# A minibinder on the helical face of a YpoC-like domain

The binder covers a helical face of a YpoC-like domain-containing protein from Planococcaceae. Valines, leucines and a phenylalanine give this surface a nonpolar middle, with charged and polar side chains around it. The 66-residue minibinder lays its first and third helices across it.

Target sequence: MHKLRNKAVKEVTQSGIEVYKKLLAHCRCALDEESFEPLNGAERLLFIEFSLSTYAAYRQLDELFSELKKIIARKRIEHKHLNK

Starting binder: PSLAAMKRDAQKGIEIILEWGIADDMSRDQFDEFQQIARDLKAARSPAEVIRANFMLSSLFDRVPE

A model of the two together, with the target as the first chain:
Amino acid sequence: MHKLRNKAVKEVTQSGIEVYKKLLAHCRCALDEESFEPLNGAERLLFIEFSLSTYAAYRQLDELFSELKKIIARKRIEHKHLNK
Amino acid sequence: PSLAAMKRDAQKGIEIILEWGIADDMSRDQFDEFQQIARDLKAARSPAEVIRANFMLSSLFDRVPE
């Protein structure tokens, strides 16, 4: 059970990375900002992919999602003010 | 990490999709699939169900136009 849970943590993190990458690509296109990403996002992703089964990797991925959500919320507000 | 924590990443992604209007780029069939994925993730009670939901969401993004 616990060993299967550790494998499941790795697979959850891997599948979450795929969601993050694709979501980021769509956000970049919608914003017309090719370089848009959370601070040091690409380097943090490399760490996550290197350390997939660790709590640290999961936590970094969770932080990337949280940061992306905050940036998108702020950009939506700025976009409204500028384009209205 | 707990099951709730495992679900949190995909749930944040779903919120971003809805908040930014990425769902507006989806076909009706894609949007129905997105809504089913969101329901499945909310109902997930195992890491396997979370993994399946993440996979389905990732696959959907491959088909949504940019």

Every structure here, and every gain, loss or tie, is a computed estimate, not a measurement. Each round mutates the running best, initially the starting binder, and is compared with it.

## The first helix and its edges

Round 1 changes binder Glu15 to Ala, and the predicted effect is negative. The glutamate lies against target Lys69 and forms a salt bridge with it. Alanine cannot pair with that charge, which may be why the variant has no reliable placement.

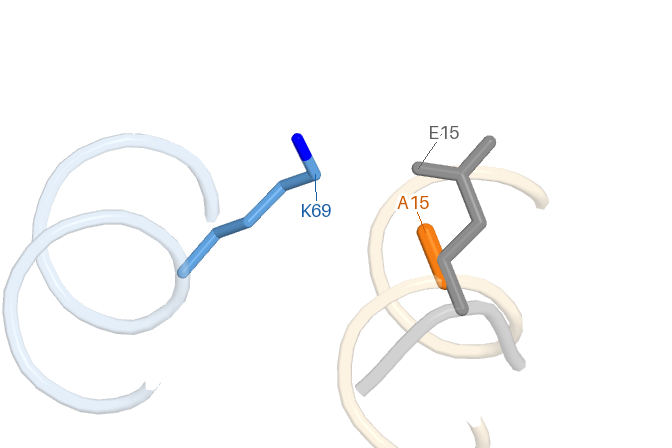
Glu15 to Ala beside target Lys69, with the old side chain gray, the new one orange and target residues blue. Dashes in these pictures mark polar contacts in a single prediction; the discussion ignores those that don't recur across predictions.

In round 2, binder Leu3 to Gln, computed binding goes down sharply. The leucine has no consistent contact with the target, so contacts do not explain the loss or the variant's uncertain docking.

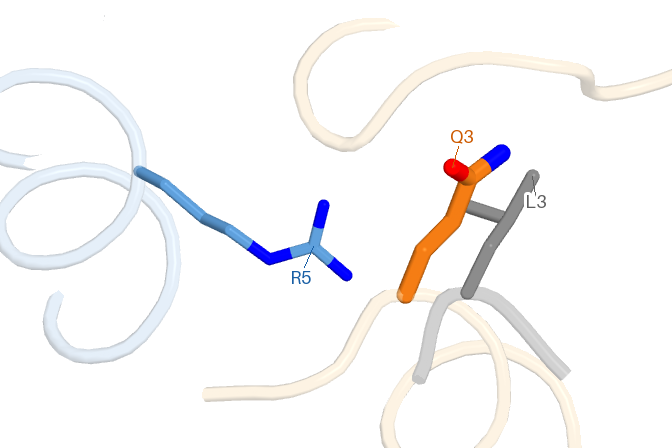
Leu3 to Gln near target Arg5, overlaid on the earlier pose.

Round 3, binder Trp20 to Ala, gives a predicted gain and becomes the running best. Tryptophan touches target Ala30, Leu31, Ile72, Lys75 and Arg76, whereas alanine reaches only Ile72. However, binder Ile16 now meets target Phe65, and binder Glu19 forms a salt bridge with target Lys69. Removing bulk may let the helix seat better.

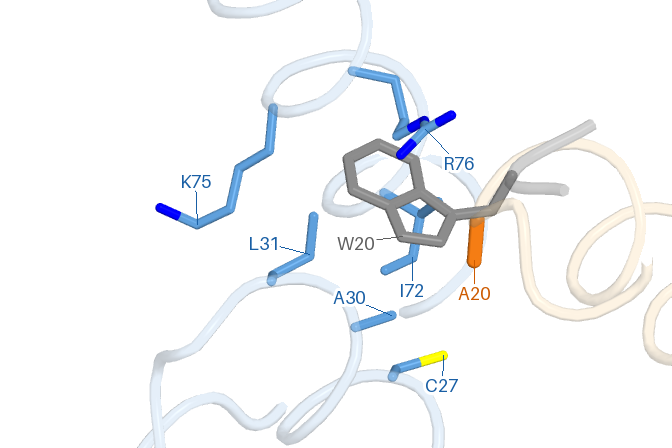
Trp20 to Ala among target Ala30, Leu31, Ile72 and Arg76.

## Around target Lys22 and His26

Round 4 takes binder Asp62 to Gln, for a large predicted loss. This third-helix aspartate makes a salt bridge with target Lys22. The neutral amide leaves no dependable model of the complex, suggesting that the charge matters.

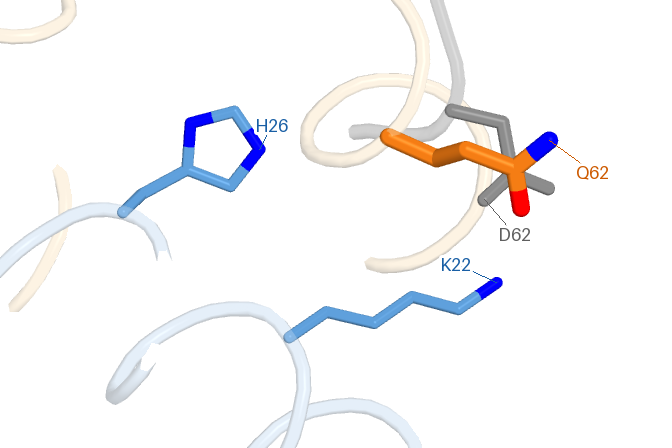
Binder Asp62 to Gln near target Lys22 and His26, overlaid on the earlier pose.

Binder Ile22 to Gln, in round 5, is far inferior by the score. The isoleucine sits in a loop against target His26. With glutamine the binder's position is uncertain, perhaps because a polar side chain covers that ring less well.

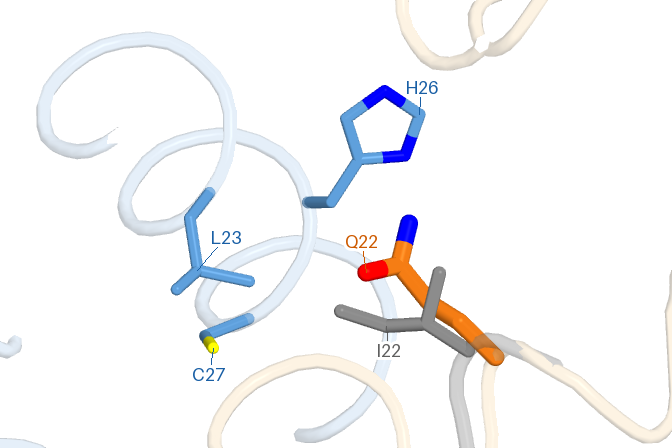
Ile22 to Gln near target Leu23, His26 and Cys27, overlaid on the earlier pose.

Round 6 changes binder Phe61 to Tyr, and computed binding goes down steeply. From the third helix, phenylalanine nestles against target Lys22, Leu23 and His26, with a backbone hydrogen bond to the histidine. The variant finds no convincing fit, so there may be no room for the added hydroxyl.

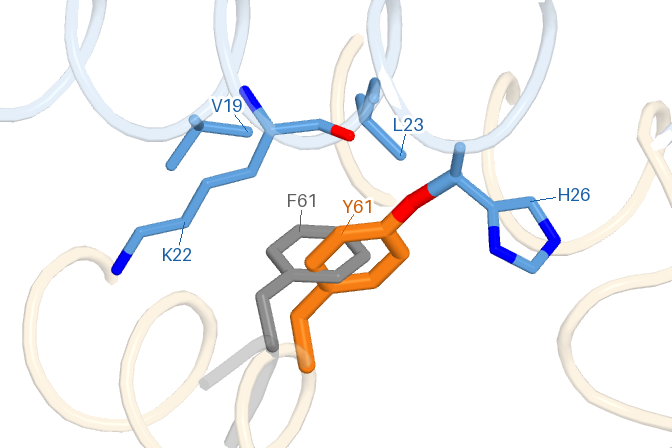
Phe61 to Tyr with target Val19, Lys22, Leu23 and His26.

With binder Glu66 to Gln in round 7, the predicted effect is strongly positive, and the mutation is kept. Both versions of this terminal residue rest on target His26 and Cys29, so the contacts leave the gain unexplained. Shedding a negative charge at the chain end may help.

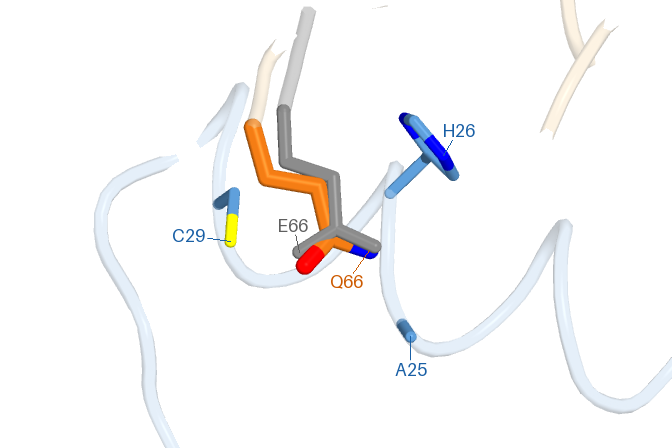
Glu66 to Gln beside target Ala25, His26 and Cys29.

## Across both contact helices

Round 8 combines binder Pro1 to Tyr with Asn54 to Tyr, giving a large predicted loss. The proline lies on target Val9, Tyr55 and Tyr58, while the third-helix asparagine hydrogen-bonds to target Ser15 and touches Val19. The variant cannot be placed with confidence, and either new ring could be too large.

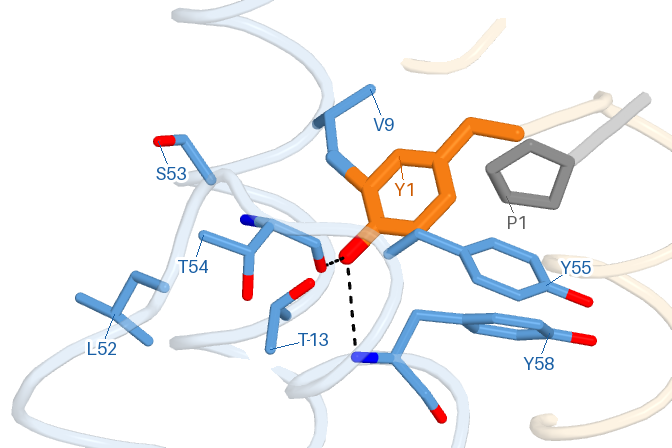
Pro1 to Tyr near target Val9, Tyr55 and Tyr58.

Round 9, binder Glu19 to Tyr with Ser58 to Tyr, is far inferior by the score. The glutamate pairs with target Lys69, and the serine hydrogen-bonds to target Lys22. No trustworthy arrangement emerges; disturbing either lysine's partner could be responsible.

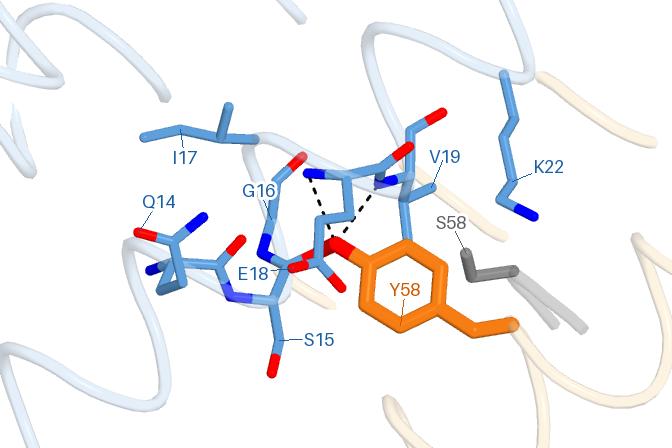
Binder Ser58 to Tyr near target Glu18, Val19 and Lys22.

For round 10, binder Ile16 to Tyr and Ala20 to Tyr, the predicted effect is strongly negative. Isoleucine fits among target Leu23, Phe65, Leu68 and Lys69, with the alanine a turn away on target Ile72. Crowding could explain the variant's poorly defined docking, though neither mutation is tested alone.

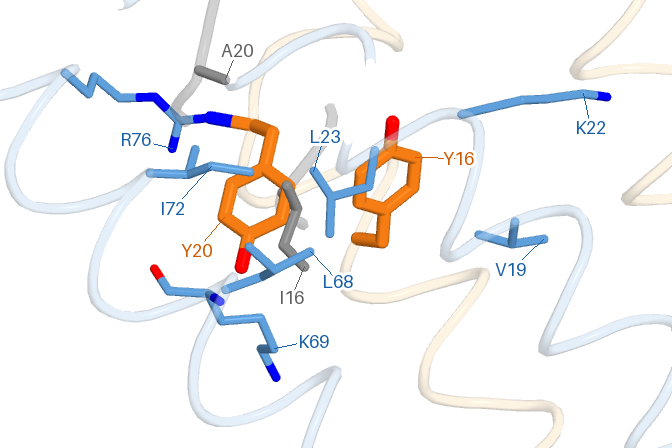
Ile16 to Tyr and Ala20 to Tyr facing target Leu23, Leu68, Lys69 and Ile72.

## Around target Tyr58 and Phe65

Round 11 pairs binder Asp9 to Thr with Asp25 to Phe; computed binding goes up, and both are carried forward. Asp9 has a salt bridge to target Arg59 but sits near the like charge of target Asp62. Threonine gives up the bridge, hydrogen-bonds to target Asp62 as well as Tyr58, and touches Phe65. In the binder's loop, Phe25 reaches target Ala30, where the aspartate had no stable contact. Relieved repulsion, added packing or both could account for the gain.

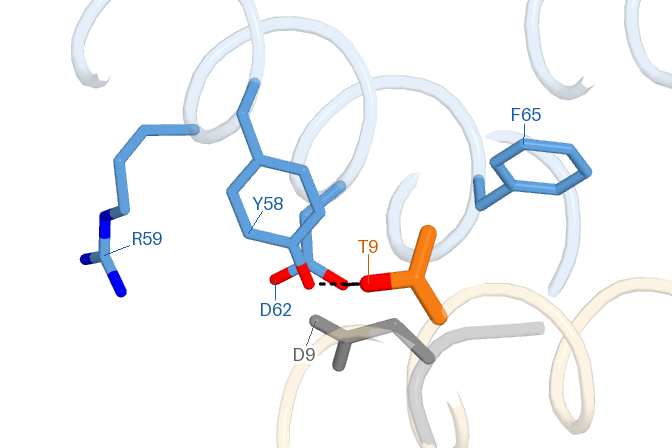
Asp9 to Thr among target Tyr58, Arg59, Asp62 and Phe65.

Binder Gly13 to Ala, in round 12, leaves computed binding about level and is not kept. This first-helix glycine only grazes target Leu23 and Phe65. Alanine rests on that phenylalanine, so a methyl group seems to fit without adding much.

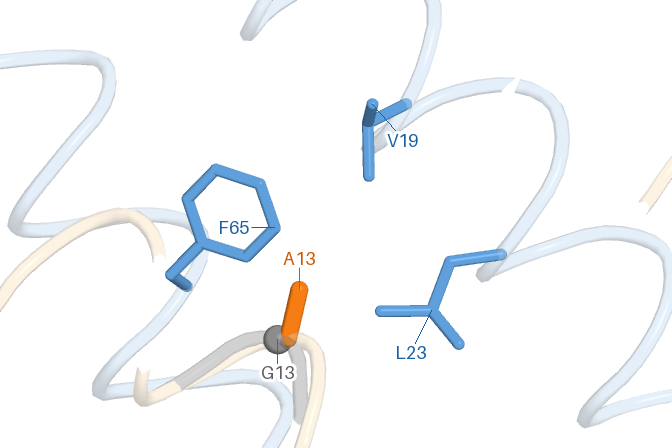
Gly13 to Ala near target Val19, Leu23 and Phe65.

Round 13 changes binder Met6 to Asp, for a predicted loss. Both touch target Val12, but a carboxylate is probably a poor neighbour for valine. Elsewhere, binder Thr9 stops packing against target Tyr58, and binder Ser58 trades its hydrogen bond to target Lys22 for simple contact.

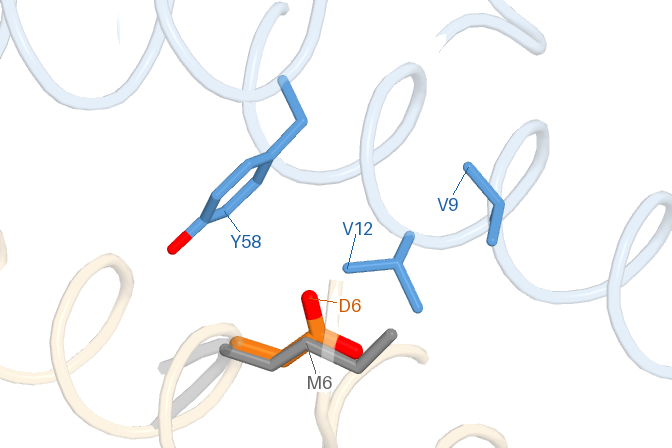
Met6 to Asp beside target Val9, Val12 and Tyr58.

In round 14, binder Thr9 to Trp with Ile22 to His, computed binding goes down a long way. Tryptophan spreads onto target Val12, Thr13, Gly16 and Leu61 but lacks threonine's hydrogen bonds. Histidine keeps target His26 and loses Cys27. Binder Ala5, Ile16 and Glu19 also lose interactions, as though the first helix were displaced, but either mutation may contribute.

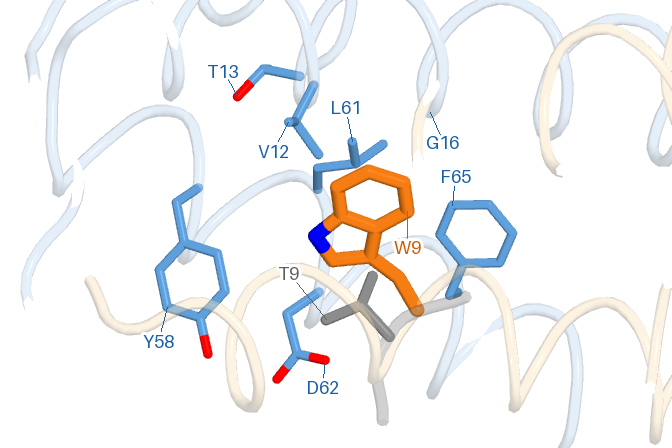
Thr9 to Trp among target Val12, Tyr58, Leu61 and Phe65.

Round 15, binder Ile16 to Met with Ala20 to Arg, is far inferior by the score. The longer side chains keep their old partners, with methionine adding target Ile72 and arginine adding target Cys27. Meanwhile binder Ile22, Phe25 and Gln66 come away from target Cys27, Ala30 and Cys29, respectively. The extra reach appears to cost loop packing.

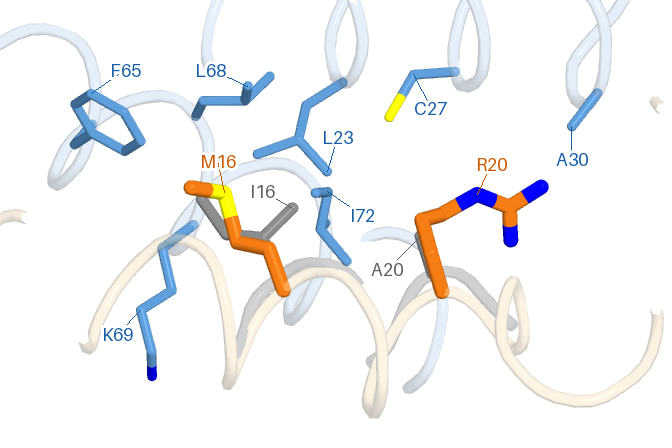
Ile16 to Met and Ala20 to Arg with target Leu23, Cys27, Phe65 and Ile72.

The predicted effect of round 16, binder Thr9 to Pro, is about neutral, so threonine stays. Proline still touches target Tyr58, Asp62 and Phe65 without the hydrogen bonds, suggesting that compact packing can suffice here.

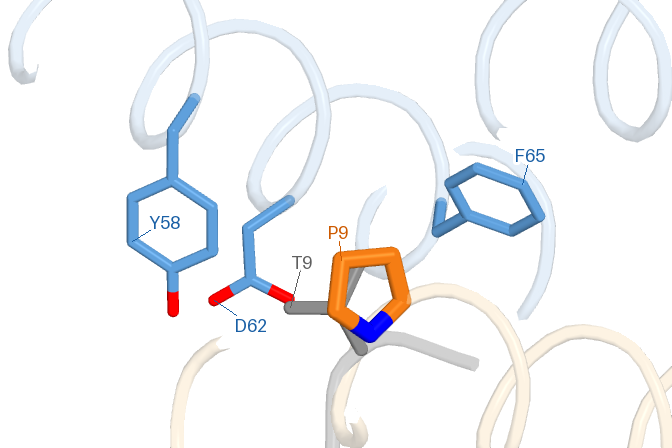
Thr9 to Pro against target Tyr58, Asp62 and Phe65.

## Either side of target Val12

Round 17 joins binder Gly13 to Arg with Ile51 to Trp and brings a large predicted loss. The glycine lies close to target Leu23 and Phe65, and the third-helix isoleucine covers target Glu11 and Val12. Either replacement might overfill its space, but the modelled complex is too uncertain to say which.

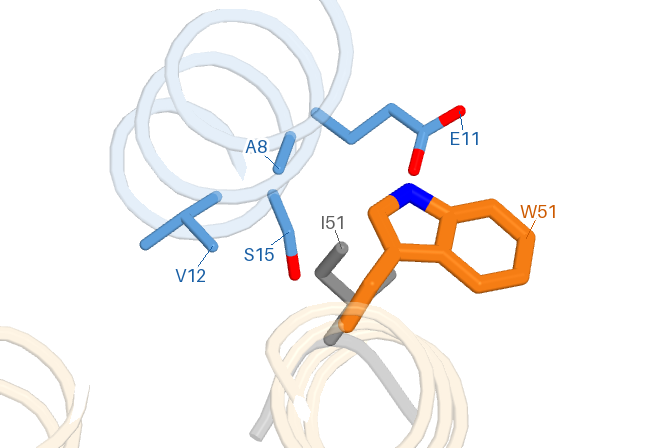
Ile51 to Trp near target Ala8, Glu11, Val12 and Ser15.

Round 18, binder Glu15 to Gln with Asn54 to Gln, roughly ties by the score and is not adopted. Gln15 stays against target Lys69 without the salt bridge. Gln54 keeps the hydrogen bond to target Ser15, adds one to the backbone of target Val12 and leaves Val19. Both mutations may be harmless, or their effects may cancel.

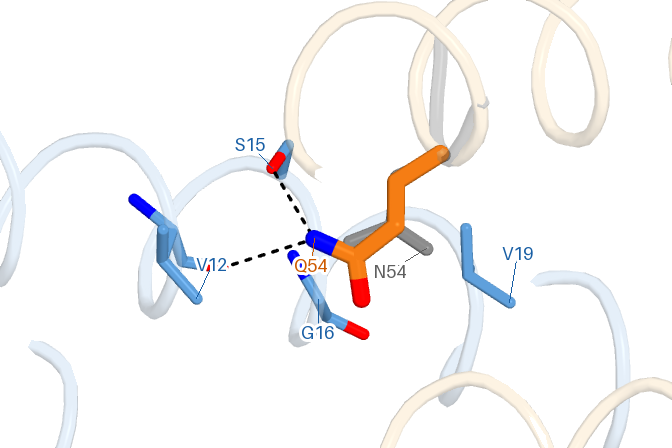
Asn54 to Gln beside target Val12, Ser15 and Val19.

In round 19, binder Thr9 to Asn, the predicted effect is negative. Asparagine touches target Tyr58, Asp62 and Phe65 without threonine's hydrogen bonds, and binder Glu15 and Glu19 stop packing against target Lys69. Since proline manages without those bonds, the likelier cost is an unsatisfied polar amide beside aromatic rings.

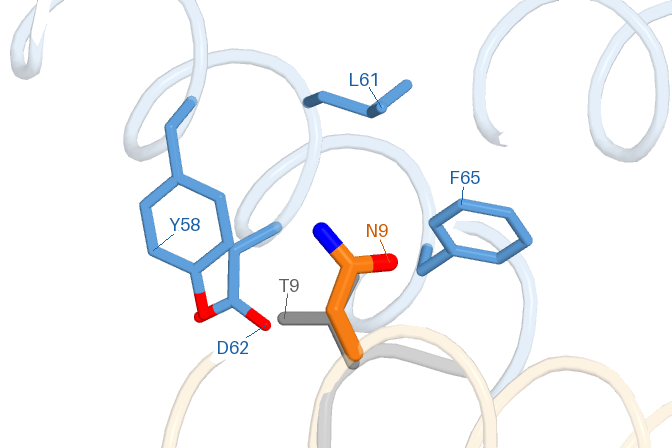
Thr9 to Asn among target Tyr58, Leu61, Asp62 and Phe65.

## The whole interface

The best design comes from round 11 and carries Asp9 to Thr, Trp20 to Ala, Asp25 to Phe and Glu66 to Gln. It is far superior to the start by the score, and its interface is predicted with confidence.

Final binder: PSLAAMKRTAQKGIEIILEAGIADFMSRDQFDEFQQIARDLKAARSPAEVIRANFMLSSLFDRVPQ

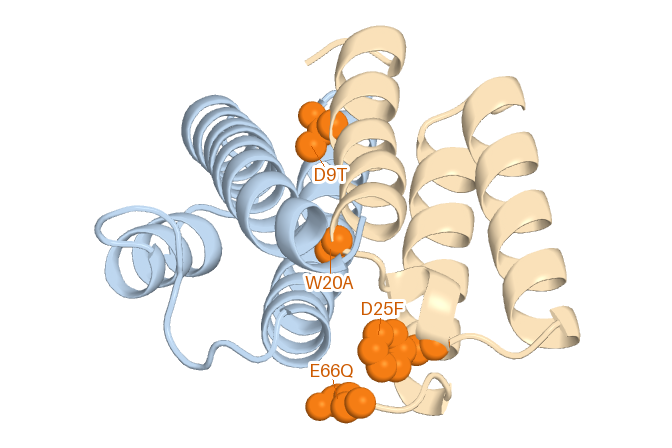
The final complex, with the target pale blue, the binder pale orange and side chains that differ from the start as orange spheres.

The predictions favor closely fitting nonpolar side chains: binder Met6 and Ile51 on target Val12, binder Ile16 on target Leu23 and Phe65, and binder Ile22 and Phe61 on target His26. They prefer small residues at binder positions 13 and 20, and a compact, partly nonpolar threonine or proline at 9.

Around that core, they favor binder Asp62 and Ser58 facing target Lys22, an amide at binder 54 for target Ser15, and neutral glutamine at binder 66. Target Lys69 is well served by glutamates at binder 15 and 19, although glutamine may do at 15. They disfavor polar replacements at binder 6, 22 and 61, and even at Leu3, outside the steady contacts. Bulky additions within the interface also fare poorly, though all come in paired mutations: on this surface, touching more of the target need not improve predicted binding.